# Reading a Binder Interface: Substitutions Against a Molecular Chaperone

The target is a molecular chaperone, and the sequence shown may be only one domain of it. The binder is a 67-residue minibinder.

Target sequence: MKVVAVILGMLLYALNVQAGPAINVGVVYDYLDGDKSTYLKRIFNGGSSTAFVKVEVLEIVYDEQGVGREVALKSQAGVSARDGLMASPARLIIPVNGMQGTRLLYLGARSKERYFRVRYIPVVPEKEDAFAVSEEEREVYQNTLQAGVSVLAGYGTVFFVRPQDTRFDTRIDDDKGRYAIRNNGNSVILVDEFKSCVVGKPEDCHPTTKNHVLPGRTFSFIKEAGREYRFKLVEGLSQKNQAVKG

Starting design: MFTLEEVEEIIKEKIKEIMGGDFNEEEIQEVLEEVKEILEERGEEVTIDDDYIYSYNSPFIFRLVLR

The two are predicted to dock like this:
Amino acid sequence: MKVVAVILGMLLYALNVQAGPAINVGVVYDYLDGDKSTYLKRIFNGGSSTAFVKVEVLEIVYDEQGVGREVALKSQAGVSARDGLMASPARLIIPVNGMQGTRLLYLGARSKERYFRVRYIPVVPEKEDAFAVSEEEREVYQNTLQAGVSVLAGYGTVFFVRPQDTRFDTRIDDDKGRYAIRNNGNSVILVDEFKSCVVGKPEDCHPTTKNHVLPGRTFSFIKEAGREYRFKLVEGLSQKNQAVKG
Amino acid sequence: MFTLEEVEEIIKEKIKEIMGGDFNEEEIQEVLEEVKEILEERGEEVTIDDDYIYSYNSPFIFRLVLR
Repeated sequence: MKVVAVILGMLLYALNVQAGPAINVGVVYDYLDGDKSTYLKRIFNGGSSTAFVKVEVLEIVYDEQGVGREVALKSQAGVSARDGLMASPARLIIPVNGMQGTRLLYLGARSKERYFRVRYIPVVPEKEDAFAVSEEEREVYQNTLQAGVSVLAGYGTVFFVRPQDTRFDTRIDDDKGRYAIRNNGNSVILVDEFKSCVVGKPEDCHPTTKNHVLPGRTFSFIKEAGREYRFKLVEGLSQKNQAVKG
Repeated sequence: MFTLEEVEEIIKEKIKEIMGGDFNEEEIQEVLEEVKEILEERGEEVTIDDDYIYSYNSPFIFRLVLR
């Protein structure tokens, strides 16, 4: 009797968990091969209510220091010549435990690599959002939201549009005190699962990192005595494990 | 480094701390600004745009909605 009452009390305290949609976009870096013009992105909803998702696309323009700036696409209005990346559909209704897809279509020049931010944003649907639901359905959804503040979690992915004639040319400069990976190709490469570990102690490592190296850029690090470094060099579908002694 | 779940938890904790029983636009902005400061102290580049908070260096976007 007393043990059952304590368990029930603990369950009642747990009832304060906020409910709602919980989307998952899988990976947050997507690559469009040079010979492809479309990419299917799947979005899953593991939450407790229907997800109404807006898909928004911006172009990322990088400066000489590698700092990205997100810029609105001029074809966003949908009436003139298209240039850039678009999502169709740009509005998704994803049931509980369901999945919906959007097709990301690229139109434009393919001589140089281009970069886009694709934002998947759960919203409370408004009439002007043009989701394909009735007024009654929209009101039912709004009435399921808890009074107060709702936290809607979304994702911003990076979408890489590779040049048509994708060419990888990775150069490694391994000097006494410095290791540098230079991207002389025309498409992004990845220095993946990069970690620095104490020699002889494979569990004593800094946290791993994922490093995109855009064309013309360099990833480098200082080699320290008593440390070893490991990473995976990714060039499109090609992967190579590298190990470097400090 | 913050996972999406860690950022979500920070946001929810600040909502409880700042918004008590009152839910208004000024308190939402206060929540967003405090979350931004926490994330920036650990190296995240964070933007607040209206009721959204997001980062250019991380995949997360959050929107706070009053009902």

No laboratory binding measurements stand behind this document; the structures and the outcomes alike are computed.

The site centers on a target strand running from Val149 to Gly156, flanked by a second strand that includes Arg117, Arg119 and Ile121. Much of this surface is greasy, with valines, Ala153 and Tyr155, but Arg117 and Arg119 add positive charge and Glu70 adds negative charge.

The starting design lays its last strand along the first of these. The backbones of binder residues Pro59, Ile61, Arg63, Val65 and Arg67 pair with those of target residues Gly156, Gly154, Leu152, Ser150 and Gly148. Binder helix 1 adds Leu4 against Tyr155 and Ile11 against Val151. Binder Tyr52 rests on target Ile121, and Tyr54 on Arg119.

Each candidate below is compared with the parent, the best design so far.

## 1. Tyr56 to Lys

What is the net effect on binding when the parent is altered to give the Tyr56 to Lys variant?

Prediction: no net effect, so the parent stays as it is. Tyr56 sits in a binder loop, where it packs against target Glu70 and its backbone hydrogen-bonds to Arg117. Lys56 makes only slight contact with target Gly68 and Arg117, while binder Tyr54 gains a hydrogen bond to target Arg119. A plausible reading is that the loss and the gain roughly cancel.

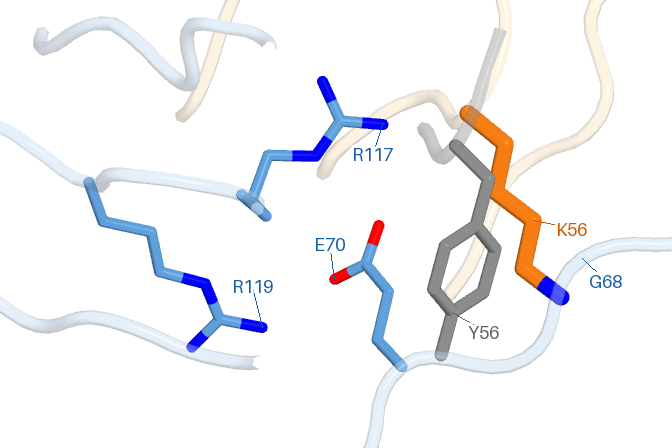
Close-up of Tyr56 to Lys, with the old side chain in gray, the new one in orange and target residues Gly68, Glu70, Arg117 and Arg119 in blue. Each close-up shows one of several predicted models, with close polar atoms joined by dashes; the text goes by what most predictions agree on, which may be fewer bonds.

## 2. Tyr52 to Leu, Tyr56 to Lys and Ile61 to Leu

If this triple variant were made, would it lose grip on the target?

Prediction: no, its grip would tighten by a large margin, and all three substitutions pass into the new parent. On the binder's second strand, Leu52 keeps the contact with target Ile121 that Tyr52 had. On the last strand, Leu61 keeps Ile61's contacts with Arg119, Gly154 and Tyr155, as well as the backbone pairing with Gly154, and adds Ile121. Lys56 now packs on Glu70, with its backbone bonded to Arg117. Since lysine alone changed little in the starting design, the leucines probably matter here, but no variant separates them.

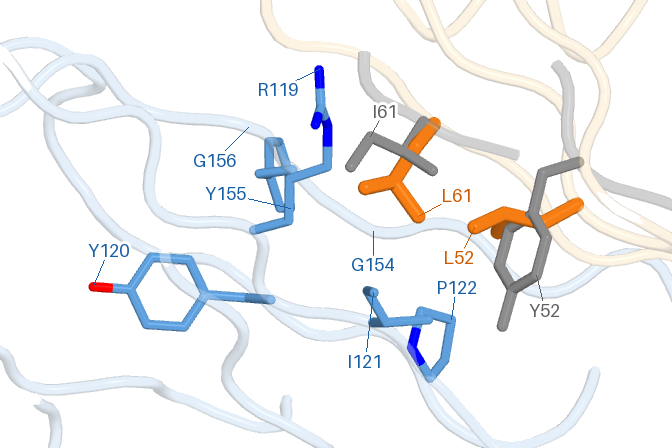
Close-up of Ile61 to Leu and Tyr52 to Leu, with target residues including Arg119, Ile121, Gly154 and Tyr155.

## 3. Arg63 to Gln

Is binding to the target worse or better with Arg63 to Gln?

Prediction: better, by a plain margin, and Gln63 joins the parent. Arg63, on the last strand, uses its side chain to hydrogen-bond to the backbone of target Pro122 and to pack on Val123. Gln63 gives up both and keeps only the backbone pairing with Leu152. Elsewhere, the Lys56 side chain gains a bond to the backbone of Gly68 but leaves Glu70, Leu64 gains Val151, and Phe23 loses Val149. These contacts do not clearly explain the gain; perhaps a charged side chain beside a valine costs more than it returns.

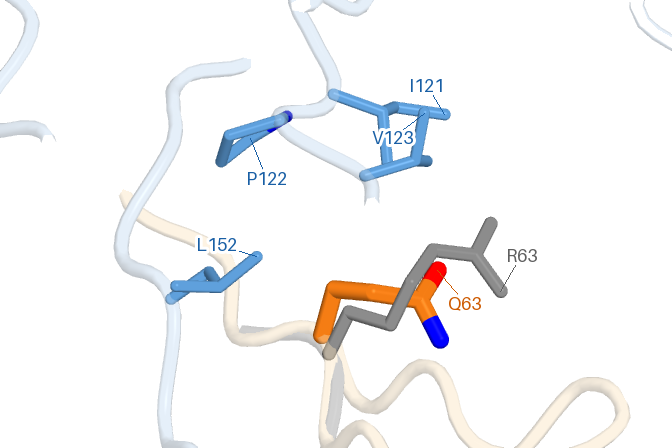
Close-up of Arg63 to Gln, with target residues Ile121, Pro122, Val123 and Leu152.

## 4. Gly43 to Glu

What is the net effect on binding when the parent is altered to give the Gly43 to Glu variant?

Prediction: a large net loss in binding, so the parent is kept. Gly43 lies in a binder loop with no steady contact to the target. With Glu43, the model no longer settles on a dependable placement of the binder. No lost contact at this position can account for that. The cause may lie within the binder, where a bulky, charged side chain replaces none at all, next to two more glutamates.

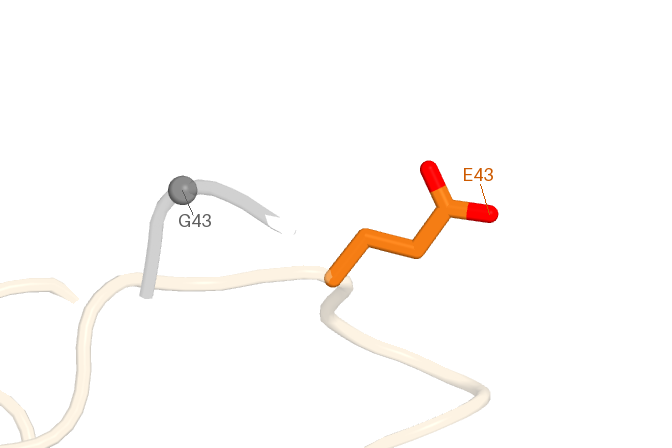
Close-up of Gly43 to Glu, with the variant laid onto the earlier design's pose and no target residue close enough to be drawn.

## 5. Glu8 to Lys, Phe23 to Tyr and Gly43 to Glu

If this triple variant were made, would it lose grip on the target?

Prediction: yes, its grip would loosen greatly, and the parent is unchanged. In the parent, Glu8 on helix 1 only grazes target Val151, Phe23 in a loop packs on Gly148, and Gly43 touches nothing on the target. In the variant, none of the three new side chains has a reliable position at the interface. Glu43 alone already brings a loss of this kind, so it may be enough to explain the result; the other two cannot be judged here.

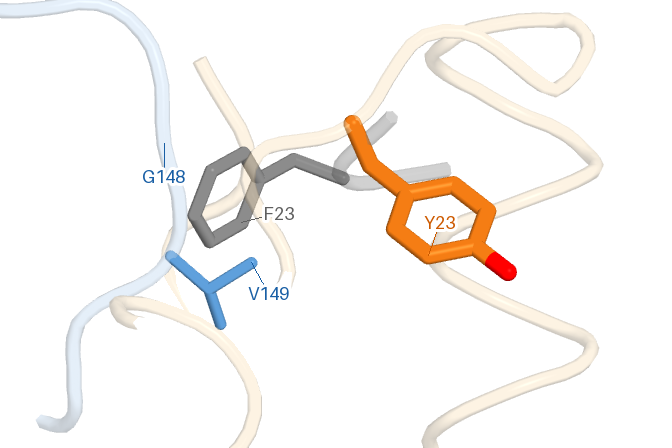
Close-up of Phe23 to Tyr, with target residues Gly148 and Val149.

## 6. Val31 to Ala

Is binding to the target worse or better with Val31 to Ala?

Prediction: much worse, and the parent stands. Val31 is on helix 2 and, like Ala31 after it, has no steady contact with the target. Farther off, Tyr54 gains a hydrogen bond to Arg119 while the Lys56 side chain loses its bond to the Gly68 backbone. That exchange hardly accounts for so large a drop. The smaller side chain may instead weaken packing inside the binder.

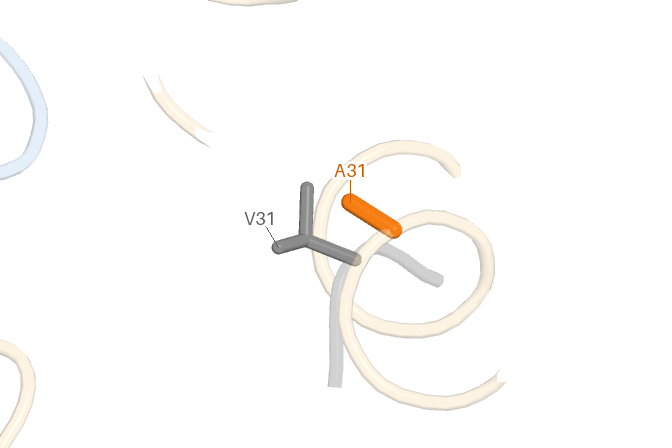
Close-up of Val31 to Ala, with no target residue close enough to be drawn.

## 7. Arg42 to Asn

What is the net effect on binding when the parent is altered to give the Arg42 to Asn variant?

Prediction: no net effect, and the parent is retained. Arg42 sits on helix 2 without steady target contact, and Asn42 is the same. Swapping a long, charged side chain for a short, neutral one probably matters little where neither meets the target.

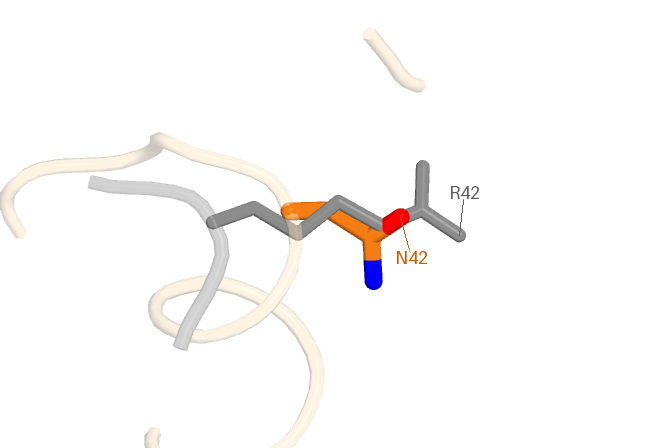
Close-up of Arg42 to Asn, with no target residue close enough to be drawn.

## 8. Phe23 to Leu, Gln63 to Tyr and Arg67 to Phe

If this triple variant were made, would it lose grip on the target?

Prediction: yes, by a wide margin, leaving the parent in place. In the parent, Phe23 packs on target Gly148 and Gln63 pairs by backbone with Leu152. Arg67, at the binder's end, packs on Leu145, bonds through its side chain to the backbone of Gln142, and pairs by backbone with Gly148. The variant has no trustworthy pose, so its new contacts cannot be read. Phenylalanine cannot replace arginine's side-chain hydrogen bond, which may contribute, but the three substitutions are not separated.

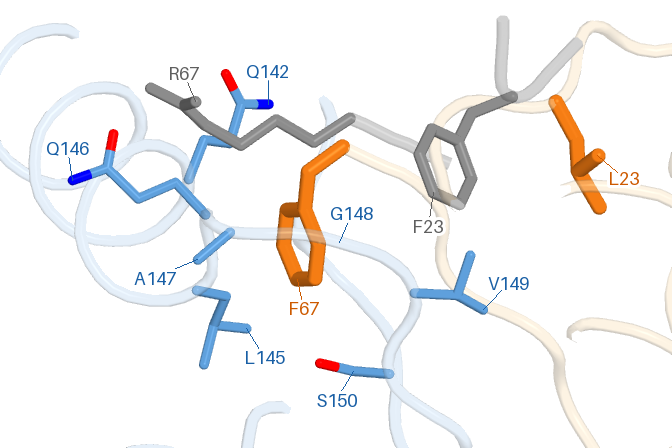
Close-up of Arg67 to Phe and Phe23 to Leu, with target residues including Gln142, Leu145, Gly148 and Val149.

## 9. Leu61 to Ile, Phe62 to Ile and Gln63 to Arg

Is binding to the target worse or better with these three substitutions together?

Prediction: far worse, so the parent does not change. All three lie side by side on the last strand. In the parent, Leu61 packs on Arg119, Ile121, Gly154 and Tyr155, Phe62 packs on Ala153, and Gln63 pairs with Leu152. In the variant, the strand's placement becomes uncertain. Ile61 and Arg63 both occur in the starting design, whereas Ile62 is new; losing the aromatic ring may therefore matter, but the group leaves this open.

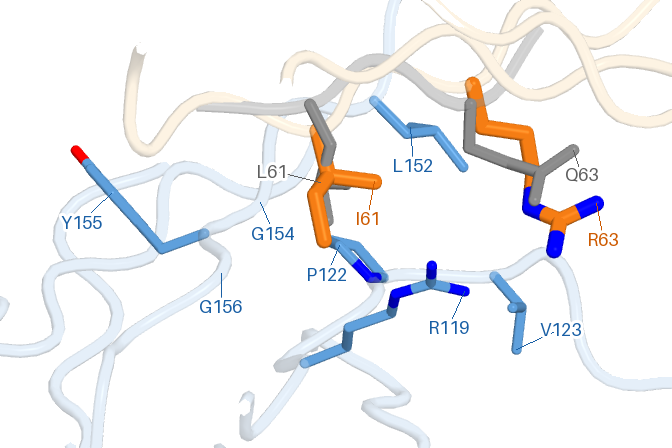
Close-up of Leu61 to Ile and Gln63 to Arg, with target residues including Arg119, Val123, Leu152 and Gly154.

## 10. Phe60 to Gln

What is the net effect on binding when the parent is altered to give the Phe60 to Gln variant?

Prediction: a large net loss in binding; the parent holds. Phe60, on the last strand, makes only light contact with target Gly154 and Tyr155, and so does Gln60. The larger changes are on the binder's helix 1 and just after it: Leu4 trades Tyr155 for Val151, Ile11 loses Val151, Met19 loses Val149, and Glu8 comes to rest on Ser150 and Val151. Replacing a greasy aromatic side chain with a polar one probably disturbs how the helix sits.

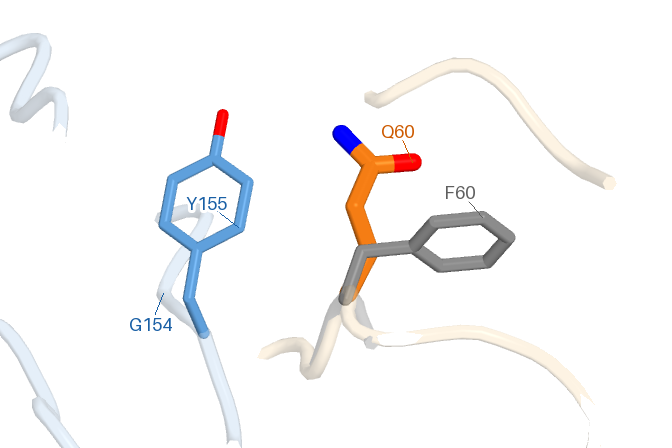
Close-up of Phe60 to Gln, with target residues Gly154 and Tyr155.

## 11. Leu52 to Phe

If the Leu52 to Phe variant were made, would it lose grip on the target?

Prediction: yes, its grip would loosen greatly, and the parent remains. Leu52 packs on target Ile121; Phe52 has no steady contact with the target. Tyr54 gains a hydrogen bond to Arg119, but this does not make up the difference. Both side chains are greasy, so size and shape are the likelier problem.

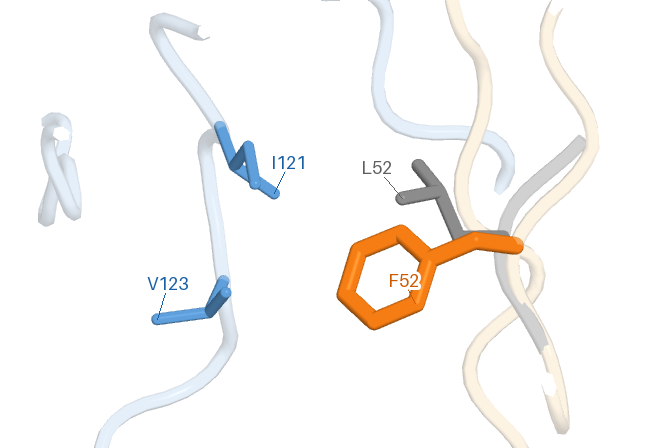
Close-up of Leu52 to Phe, with target residues Ile121 and Val123.

## 12. Ile15 to Val, Leu52 to Thr and Leu61 to Tyr

Is binding to the target worse or better with this trio?

Prediction: far worse, and nothing is carried forward. On helix 1, Val15 only brushes Val149, where Ile15 packs. Thr52 loses Ile121. Tyr61 gains a hydrogen bond to Arg119 and contact with Gly156, but gives up Ile121. Elsewhere, Phe23 gains Val149, while Leu4 loses Ala153, Tyr54 loses its packing on Arg119, and Lys56 loses its bond to the Gly68 backbone. The shared loss of greasy contact with Ile121 is a likely factor, though no single substitution can be blamed.

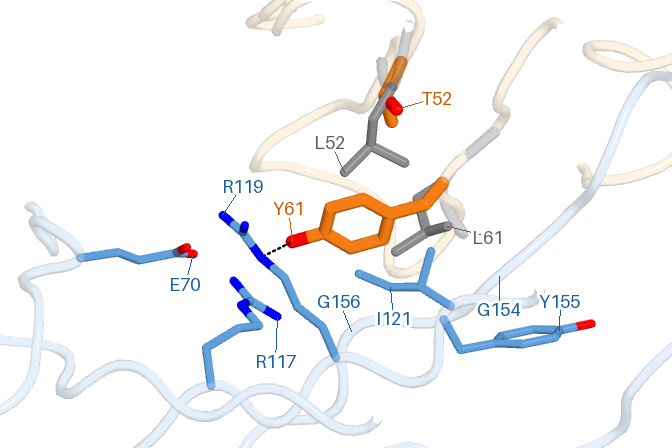
Close-up of Leu61 to Tyr and Leu52 to Thr, with target residues including Arg119, Ile121, Tyr155 and Gly156.

## 13. Glu8 to Lys

What is the net effect on binding when the parent is altered to give the Glu8 to Lys variant?

Prediction: no net effect, and the parent is kept. Glu8 on helix 1 only grazes target Val151, and Lys8 does the same. Reversing the charge seems to matter little where the contact is so slight.

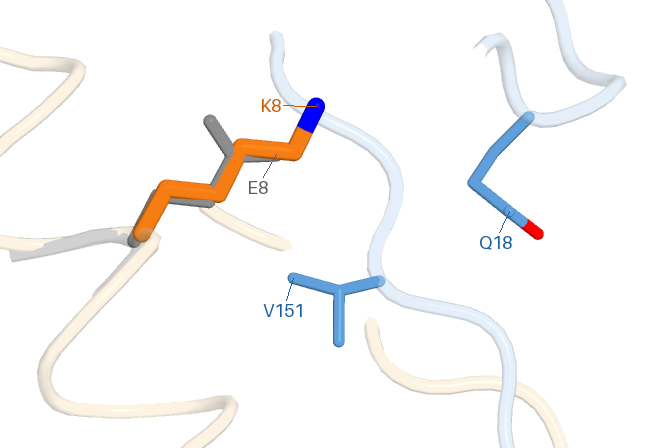
Close-up of Glu8 to Lys, with target residues Gln18 and Val151.

## 14. Glu8 to Asp, Pro59 to Phe and Leu64 to Ile

If this triple variant were made, would it lose grip on the target?

Prediction: yes, very markedly, so the parent persists. Asp8 grazes Val151 just as Glu8 does. Phe59 keeps Pro59's contact with Val28 and its backbone pairing with Gly156, and adds Tyr29 and Val158. Ile64, however, only skims Val149 and Ser150, where Leu64 packs on Val149 and Val151. Asp49 gains a salt bridge with Arg119, while Ile28 loses Val149 and Lys56 loses its bond to the Gly68 backbone. Weaker greasy packing around Val149 may outweigh the gains, but the substitutions are not tested apart.

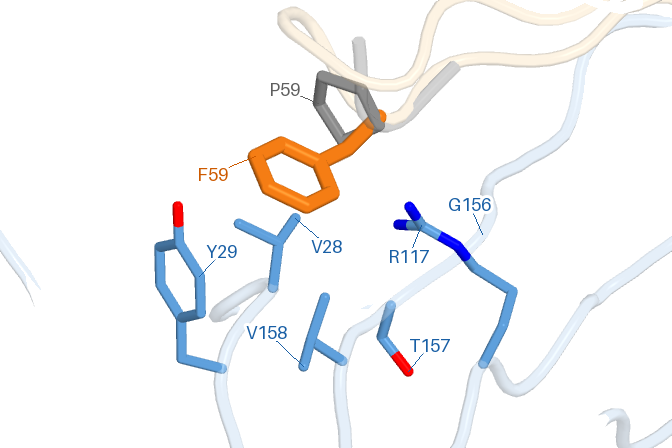
Close-up of Pro59 to Phe, with target residues including Val28, Tyr29, Gly156 and Val158.

## 15. Phe23 to Met, Phe60 to Leu and Phe62 to Ile

Is binding to the target worse or better when these three phenylalanines are replaced together?

Prediction: far worse, and the parent stays. Met23 packs on Val149 instead of Gly148, Leu60 packs on Ala153 and Tyr155, and Ile62 shifts from Ala153 to Val151. Arg119 gains a salt bridge with Asp49 and a hydrogen bond with Tyr54, and Leu61 gains Gly156. Against this, Leu4 loses Tyr155, Ile11 loses Val151 and Met19 loses Val149. Losing three aromatic rings may unsettle the helix, but which one matters is unresolved.

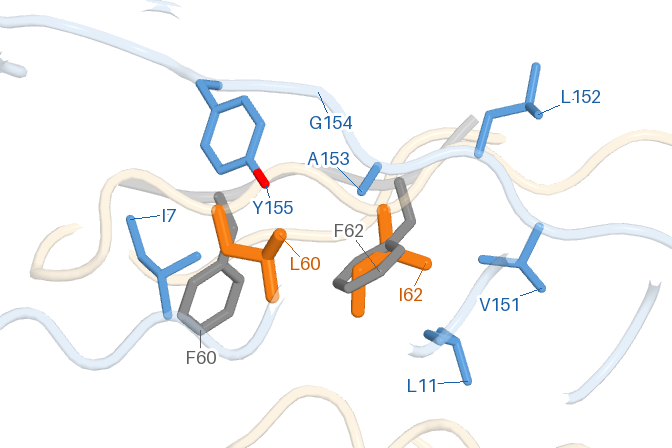
Close-up of Phe62 to Ile and Phe60 to Leu, with target residues including Val151, Ala153, Gly154 and Tyr155.

## The overall best

The best design is the parent that emerges from the third candidate. It carries Tyr52 to Leu, Tyr56 to Lys, Ile61 to Leu and Arg63 to Gln, and is predicted to bind far better than the starting design.

Final design: MFTLEEVEEIIKEKIKEIMGGDFNEEEIQEVLEEVKEILEERGEEVTIDDDLIYSKNSPFLFQLVLR

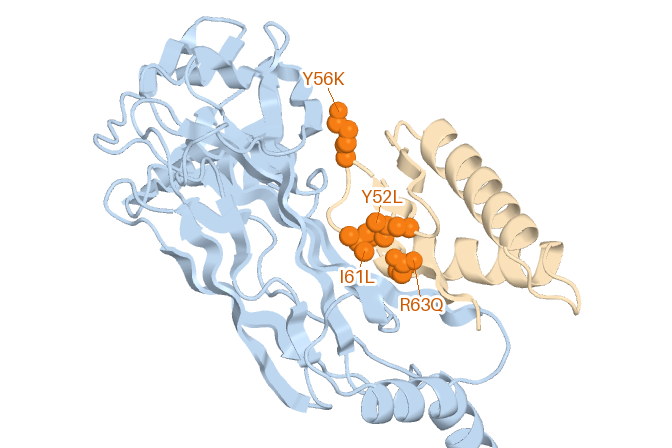
The whole final complex, with the target in pale blue, the binder in pale orange and the side chains that differ from the start as orange spheres.

## What this target wants from a binder

The predictions favor a last binder strand that pairs by backbone with target residues Gly148 to Gly156, supported by greasy helix residues: Leu4 near Ala153 and Tyr155, Ile11 on Val151, and Ile15 on Val149.

Near target Ile121, they favor leucine at binder position 52. Phenylalanine there is predicted to do much worse on its own, and threonine fails in a group. Leucine at 61 belongs to the best design, while isoleucine and tyrosine there appear in losing groups, so its own share is unproven.

At 63, neutral glutamine is favored over arginine in a direct comparison. At 60, phenylalanine is clearly favored over glutamine, despite its light contact. Keeping Phe23, Phe62, Pro59, Leu64 and Arg67 is the cautious choice, since their replacements were tried only in losing groups.

Positions away from the target also count. Gly43 and Val31 are best left alone, whereas 42 and 8 tolerate the single changes tried. Lysine at 56 is neutral by itself in the starting design.

Above all, the predictions advise against trading well-fitted greasy contacts for new polar ones: several losing candidates gain a bond to Arg119 and still fall far behind.